# Reading a nanobody interface on an MmcQ/YjbR family protein

The target, a bacterial DNA-binding protein of the MmcQ/YjbR family: MTFDEVRQIVLAWRGVEEGTSYGTPALKVRRKILARLREDGDTLVVKGVGPDERAWLIESEPDVYYVTDHYVGWPIVLVRLSAASPDAVTNLLRREWEAIVPAKWREAGDAS

The starting nanobody: QVQLQESGGGLVQAGDSLRLSCTTSGSGIRVYDMGWFRQAPGEEREFGASIKRGGSTYYADSVKGRFTISRDNAKNTVYLQMNSLKAEDTAVYYCAAHITPLVTGSPARLYWGQGTQVTVSS

Co-folded model of the target and the binder:
């Protein structure tokens, strides 16, 4: 997938706005970074991924997920968008969005 | 929501084999990627092995060739066969289930069991 596809999906979520972070595109909600594109134009910086889950993702899909020394101490995984499935990326970003927004925003999206 | 229960831990001697089981309740394991982590005393929890719902397996370098993960979807059970055990394999072993739901907008989830102690005496 591409960052344009990420943008198209995630901007539909309540409160999500586009901006920049470190000179590259970022998606934000309530002034917090939801996702950021790295300078290579293909790697997404994804938050809310602790060390155990990150190890799981990297060990299971090393062509998609990685981390650098800069990020290893943070709850972050790096995602190669060109190798990633849209559903996997969307689900990780949805979790971070739900961690940021009020509970009532999450309920508004529930069909049941 | 899935609940995970490990069994089969115990005290063994170096060179022995041991088989861990992890049984699920609720949704069944068919929709989950399943795995095992371990935590030695005073250490951070580390990845051991995983098996995707399609059957592909992955191992940490420290256990490759000695450990085998498998799943039986009909019994809602995942196994870890541990051969040629070493003292450094002494840890609490945690079963884990990971889902990246196929439904757009549904959040990813990582679920944990309570852990089972494996002690390898030299």
């Amino acid at each position: 997938m591409t960052f344009d596809e990420v943008r198209q999906i995630v901007l539909a979520w309540r409160g999500v706005e586009e901006g920049t972070s470190y000179g590259t595109p970022a998606l934000k909600v309530r002034r917090k970074i939801l996702a950021r594109l790295r300078e290579d134009g293909d790697t997404l910086v994804v938050k809310g991924v602790g060390p155990d889950e990150r190890a799981w993702l990297i060990e299971s899909e090393p062509d998609v997920y990685y981390v650098t020394d800069h990020y290893v101490g943070w709850p972050i995984v790096l995602v190669r968008l060109s190798a990633a499935s849209p559903d996997a990326v969307t689900n990780l970003l949805r979790r971070e969005w739900e961690a940021i927004v009020p509970a009532k925003w999450r309920e508004a999206g529930d069909a049941s | 929501q899935v609940q995970l229960q490990e069994s089969g831990g115990g005290l063994v001697q170096a060179g022995d084999s041991l088989r861990l089981s992890c049984t699920t309740s609720g949704s069944g394991i068919r929709v989950y990627d399943m795995g095992w982590f371990r935590q030695a005393p005073g250490e951070e929890r580390e990845f051991g092995a995983s098996i995707k719902r399609g059957g592909s397996t992955y191992y940490a370098d420290s256990v490759k060739g000695r450990f085998t993960i498998s799943r039986d979807n009909a019994k809602n059970t995942v196994y870890l066969q541990m051969n040629s055990l070493k003292a450094e394999d002494t840890a609490v072993y945690y079963c884990a289930a990971h889902i990246t739901p196929l439904v757009t907008g549904s959040p990813a989830r990582l679920y944990w069991g309570q852990g089972t102690q494996v002690t390898v005496s030299s």

The site was mostly helical. One stretch of the target supplied D52, E53, W56, E59 and S60, followed by E61 in a loop, and another supplied N91 and R95. The nanobody's framework, CDR2 and part of CDR3 met the first stretch, while other CDR3 residues reached the second.

Residues are numbered sequentially along each chain, not by an antibody scheme, and belong to the nanobody unless marked as the target's. Nothing was measured: all structures were modelled, and each change's effect was inferred from the predicted interface. Every mutant was built on the best design so far and compared with it.

## CDR3 and CDR1 along the target's helices

The first mutant was P107N+R109K, and its predicted outcome was a loss of affinity. Both positions lay in CDR3. N107 rested against target R95, as the proline had, and added a hydrogen bond to target E98. K109, like the arginine, only grazed the target. The contacts did not explain the loss, though removing a proline can loosen a loop.

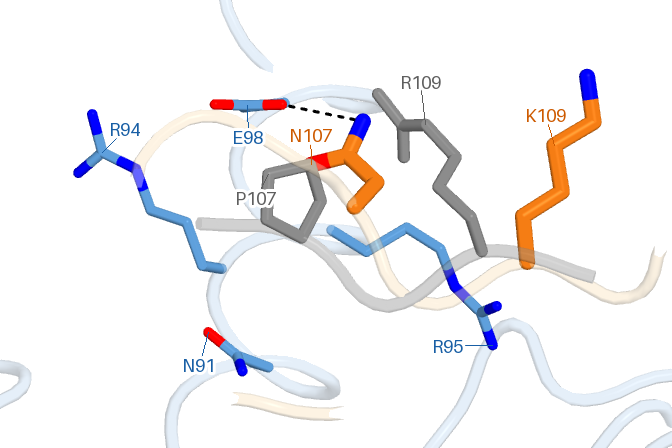
P107N+R109K near target N91, R94, R95 and E98, with old side chains gray, new ones orange and target residues blue. Only one of the repeated predictions is pictured each time, with dashes for its possible hydrogen bonds; the text counts only contacts that most of the models share.

Following D33F+G105V, predicted binding was greatly reduced. D33 in CDR1 had brushed target W56, and G105 in CDR3 had made no lasting contact. The mutant could not be placed reliably on the target. A bulky ring may have crowded the tryptophan, or the loop may have needed glycine's flexibility.

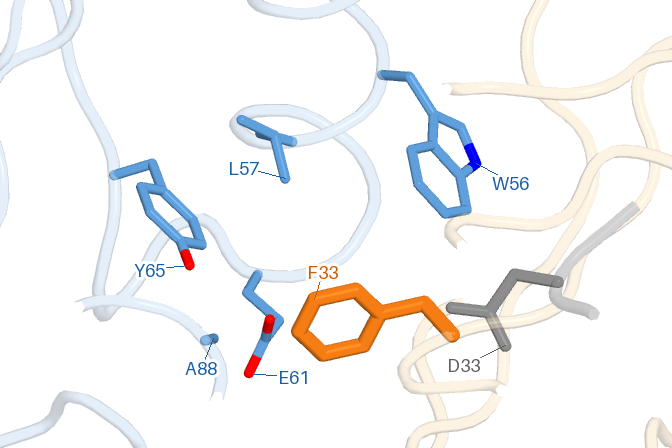
D33F with target W56, L57, E61, Y65 and A88.

Compared with the starting design, G35N+P101H+L102Q showed a large loss of predicted affinity, and its binding position became uncertain. G35 in CDR1 had been just within reach of target W56. In CDR3, P101 had leaned on target N91 and L102 had skimmed target D87. Adding a side chain beside the tryptophan was one possible cause among the three.

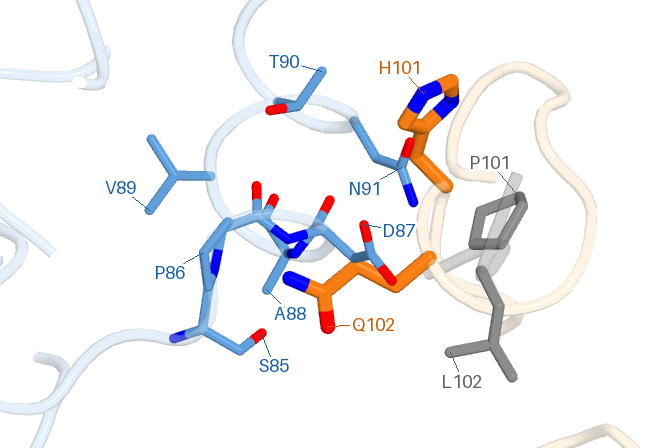
P101H+L102Q laid onto the earlier design's pose, near target D87, A88 and N91.

## CDR2 and CDR3 around target W56

Once S50N+T104Y was in the sequence, predicted affinity was higher. S50 in CDR2 had hydrogen-bonded to target S60. The longer asparagine kept that bond and also packed against target W56, although A96 lost its own packing there. Neither threonine nor tyrosine at CDR3 position 104 touched the target consistently. N50 was thus the likelier contributor, though it was not tested alone. Both replacements were carried forward.

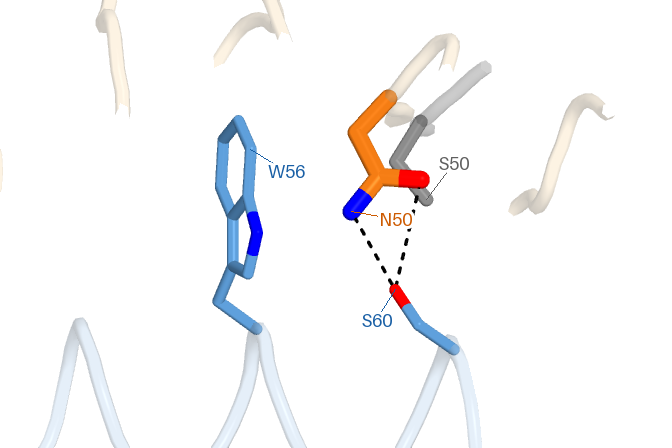
S50N beside target W56 and S60.

For Y58H+R109W+L110R, the prediction was a large loss of affinity, with no dependable binding pose. Y58 in CDR2 had lain against target E59 and S60. In CDR3, R109 had been marginal, while L110 had packed against target D52, E53 and W56. Arginine might seem suited to those acids, but it replaced a compact hydrophobic contact with a long, charged one, right beside a bulky new tryptophan.

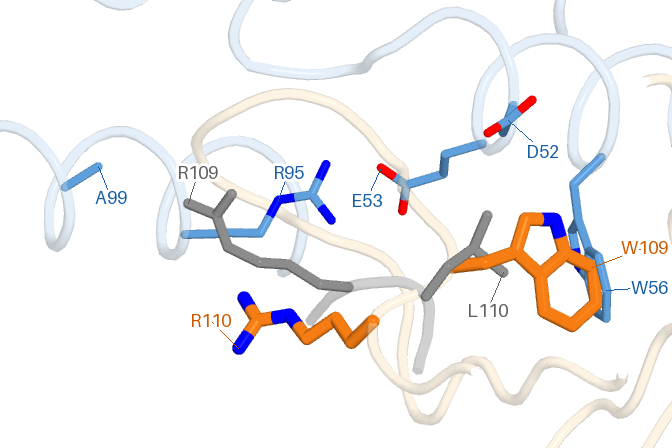
R109W+L110R laid onto the earlier design's pose, near target D52, E53, W56 and R95.

After G35F+A108T, modelled binding was much weaker, and again no clear pose emerged. A108 in CDR3 had hydrogen-bonded to target R95 through its backbone, which threonine could in principle also do. Phenylalanine at 35 put a large ring where glycine had sat close to target W56. Both mutants that enlarged this position fared badly, which suggested little spare room.

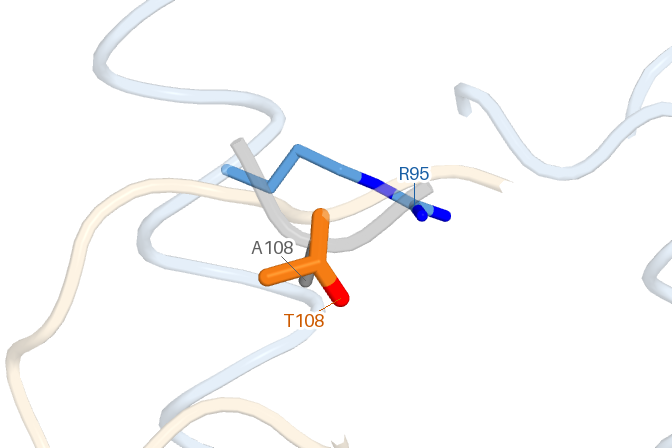
A108T laid onto the earlier design's pose, beside target R95.

Against the best design so far, N50S+Y58H+A108E showed lower predicted affinity. S50 still packed on target W56 but lacked the hydrogen bond to target S60, and H58 reached target S60 but not E59. E108 made no stable contact, despite a charge complementary to target R95. The whole nanobody shifted, gaining some packing elsewhere but losing contacts that included the framework salt bridge from R45 to target D52.

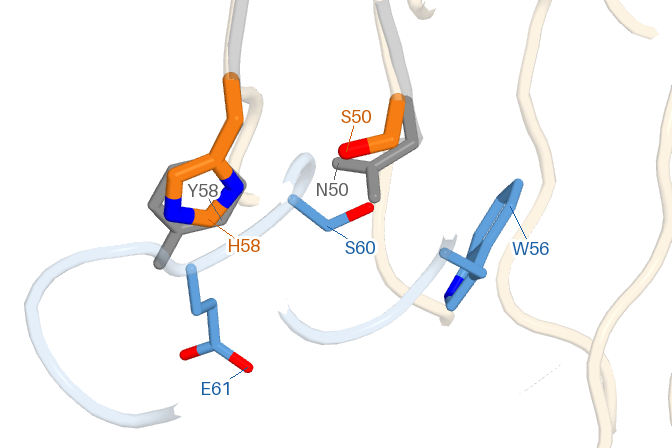
N50S+Y58H near target W56, S60 and E61, with the old binder laid onto the new pose.

With M34S+L110H in place, predicted affinity was far lower, and the complex could not be modelled with confidence. Histidine offered a flat, polar ring where leucine had fitted against target D52, E53 and W56. M34 in CDR1 had hardly touched target W56, but this residue usually points into a nanobody's core, so serine may also have unsettled the fold.

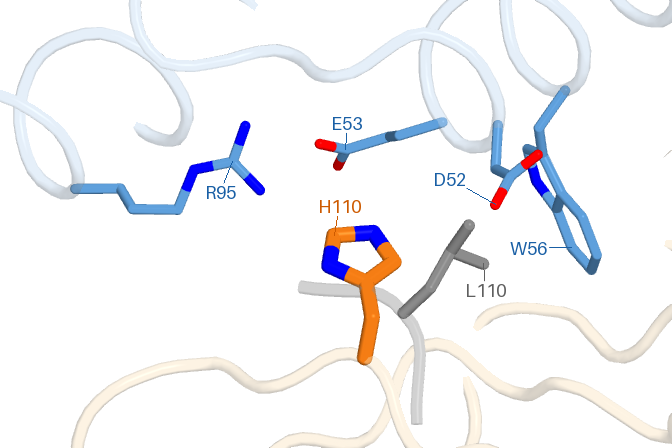
L110H laid onto the earlier design's pose, near target D52, E53, W56 and R95.

## The patch at target E59 and S60

Y58F+L110I brought a large predicted loss of affinity. F58, lacking tyrosine's hydroxyl, kept its contact with target S60 but lost E59. I110 held on to target E53 but lost D52 and W56. Isoleucine branches closer to the backbone than leucine, so hydrophobicity without the same shape may have been insufficient. Either replacement could have contributed.

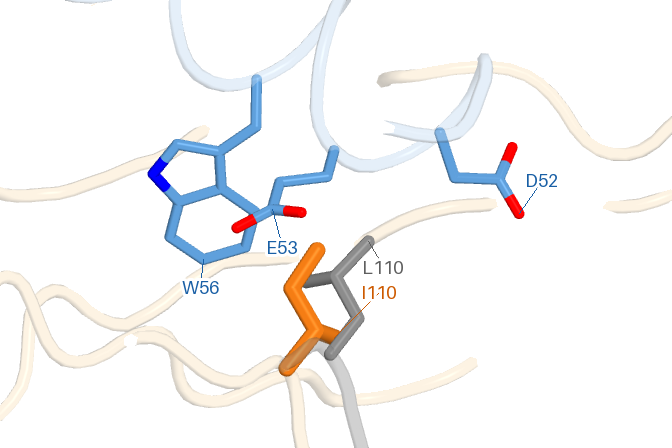
L110I with target D52, E53 and W56.

Following Y58M alone, predicted binding was sharply reduced. Methionine touched target E59 but no longer S60, and nearby K52 lost its salt bridge to target E61. A flexible, nonpolar chain seemed a poor substitute for a ring with a polar group on this acidic, hydrophilic patch.

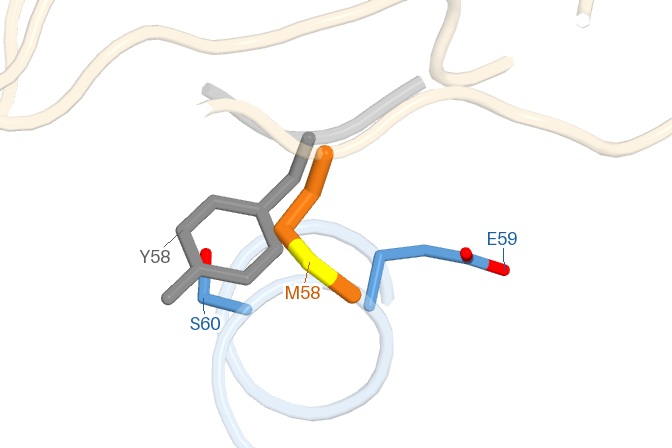
Y58M beside target E59 and S60.

Relative to the best design so far, Y58H on its own showed a gain in predicted affinity. Histidine preserved the packing on target E59 and S60 and hydrogen-bonded to the backbone of S60, a bond that tyrosine had made at the start but not in the S50N+T104Y design. The smaller polar ring apparently fitted better. Y58H was kept, and the earlier losses in mutants containing it probably came from its companions.

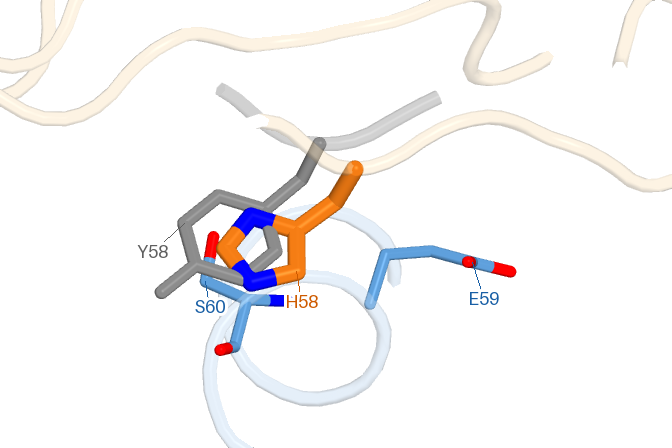
Y58H beside target E59 and S60.

## Positions 50 and 96, and the loop facing target N91

Once N50H+T100V+R109K was introduced, expected affinity was much lower. H50 packed on target W56 and S60 but lacked asparagine's hydrogen bond. In CDR3, V100 and K109 remained peripheral, like the residues they replaced. H58, P101 and Y104 gained contacts, while L110 lost its packing on target D52. The additions evidently did not make up for what was disturbed.

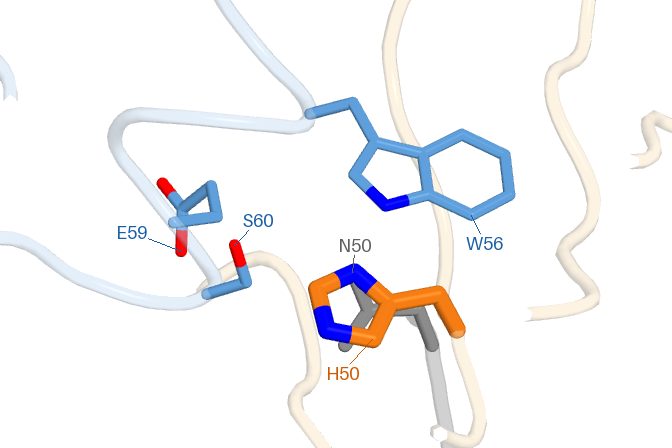
N50H with target W56, E59 and S60.

The predicted outcome of A96P was a loss of affinity. At this position at the base of CDR3, both residues only grazed target W56, so the contacts offered no explanation. Proline restricts the backbone and removes its amide hydrogen, which may have strained the strand leading into the loop.

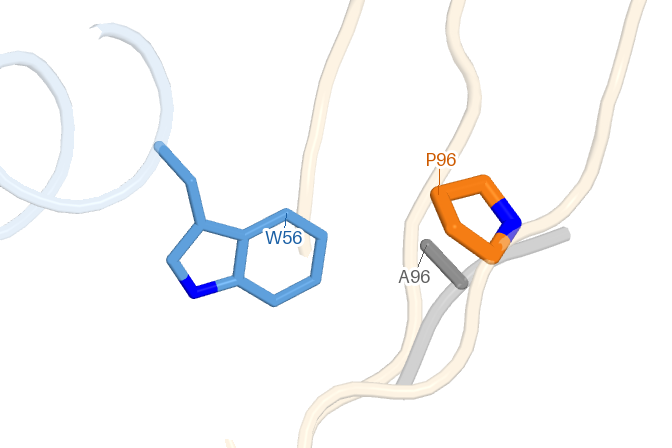
A96P beside target W56.

After N50L+A96Q+P101R, predicted binding was greatly weakened, leaving no trustworthy pose. Leucine could not supply N50's hydrogen bond to target S60, glutamine added bulk near target W56, and arginine placed a long, positive side chain where P101 had lightly touched target N91. Their separate effects could not be untangled.

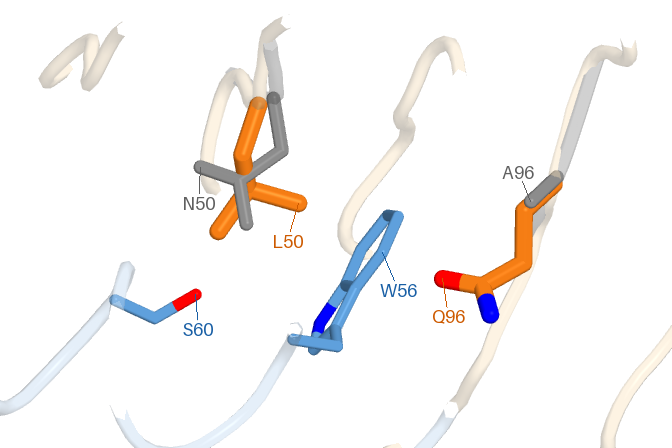
N50L+A96Q laid onto the earlier design's pose, near target W56 and S60.

In comparison with the best design so far, P101D+L102Q+A108T showed higher predicted affinity. These CDR3 replacements changed few contacts. D101 brushed target N91 as proline had, Q102 came just within reach of it, and T108 retained the backbone hydrogen bond to target R95. Polar side chains may have suited this exposed edge, but no single one could be credited. All three were carried forward. L102Q and A108T had each appeared in a poor mutant alongside a replacement of G35, adding to the suspicion about that position.

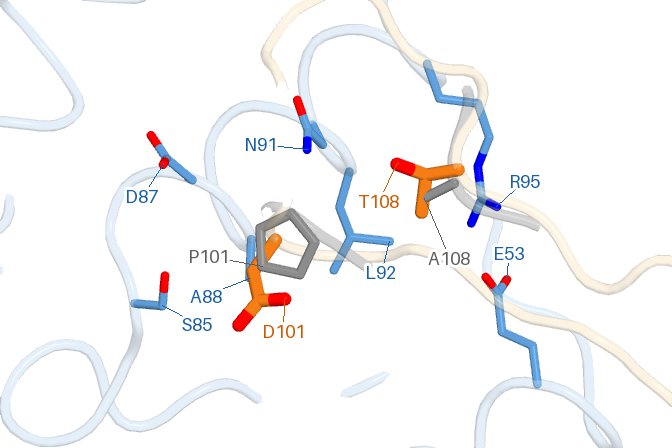
P101D+A108T near target D87, A88, N91, L92 and R95.

## CDR2 and the rim of the interface

With R30D+N50S in the sequence, predicted affinity was far lower. Position 30 in CDR1 stayed clear of the target. S50 kept both the packing on target W56 and the hydrogen bond to target S60, and K52 added packing on target E61, so the contacts did not account for the drop. Serine may have filled the space less well, or the charge reversal may have been unfavorable near an acidic site.

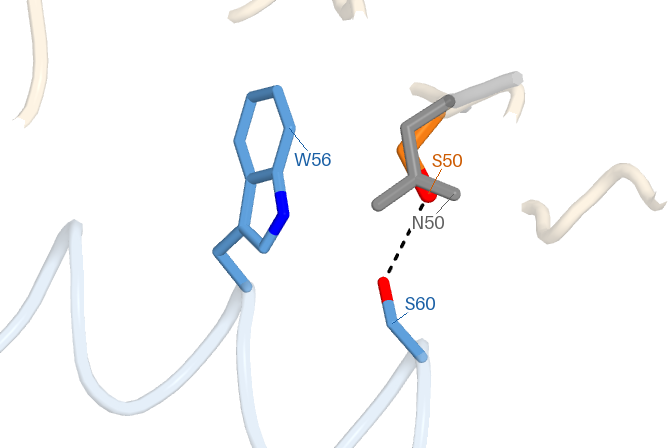
N50S beside target W56 and S60.

For V103A, the prediction was essentially no change in affinity. Neither residue made a persistent contact from this CDR3 position, consistent with a side chain that contributed little. The valine stayed.

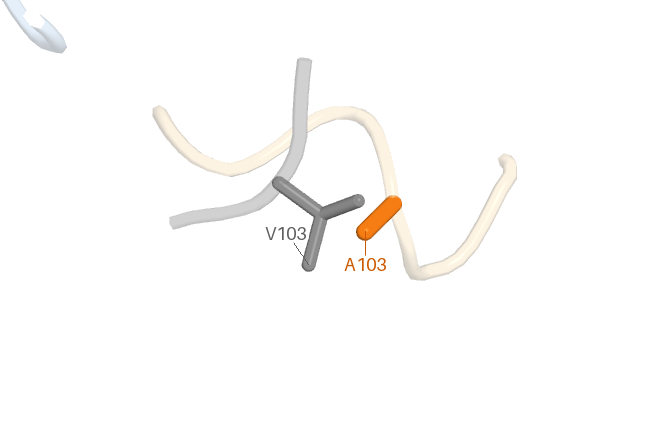
V103A, with the old binder laid onto the new pose and no target residue close enough to draw.

Following N50S+S56K+V103A, predicted binding was strongly reduced. S50 again kept its contacts with target W56 and S60, and position 56 in CDR2 stayed off the target. A103 now grazed target N91, while K52 and Q102 gained contacts, so no lost interaction explained the result. V103A had been neutral alone, which pointed toward N50S or S56K. Every mutant that restored serine at 50 had fared worse, though always with other replacements.

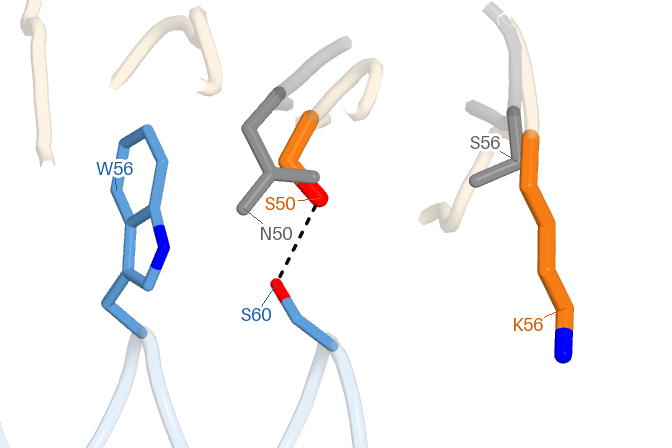
N50S+S56K with target W56 and S60.

## The assembled interface

The best design overall carried S50N+Y58H+P101D+L102Q+T104Y+A108T. Its interface was modelled with confidence, and its predicted binding was far better than that of the starting nanobody.

Its sequence: QVQLQESGGGLVQAGDSLRLSCTTSGSGIRVYDMGWFRQAPGEEREFGANIKRGGSTHYADSVKGRFTISRDNAKNTVYLQMNSLKAEDTAVYYCAAHITDQVYGSPTRLYWGQGTQVTVSS

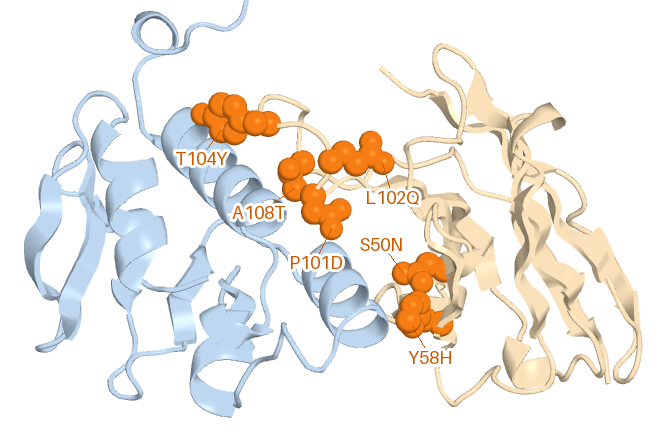
The final complex, with the target pale blue, the nanobody pale orange and side chains that differ from the start as orange spheres.

## What this target wants

The predictions favored a close fit around target W56, supplied by D33, F37, F47, N50, H98 and L110. Charged and polar partners flanked it: R45 paired with target D52, K52 paired with target E61, and H98 hydrogen-bonded to target E53. F37 and W112 also packed on target D52. The framework contacts, K52 and H98 were never varied, so their importance was inferred from the structures alone.

At target E59 and S60, the best-supported choice was a small polar ring at 58: histidine improved on tyrosine, while methionine did much worse. Its backbone bond to target S60 was not evident in the final model, although the packing persisted. Position 50 appeared to prefer asparagine, which both packed and hydrogen-bonded, and position 110 appeared to need leucine's shape, though both lessons came from combined replacements. Toward target N91 and R95, the hydrogen bonds came from the backbone of T100 and T108, and polar side chains at 101, 102 and 108 were favored as a set.

The predictions argued against proline at 96 and methionine at 58 and, less directly, against bulk at 33 or 35 and any of the tested substitutes for L110. They also gave little reason to add a charge simply because an opposite one lay nearby, or to accept new contacts at the rim at the expense of the fit around target W56.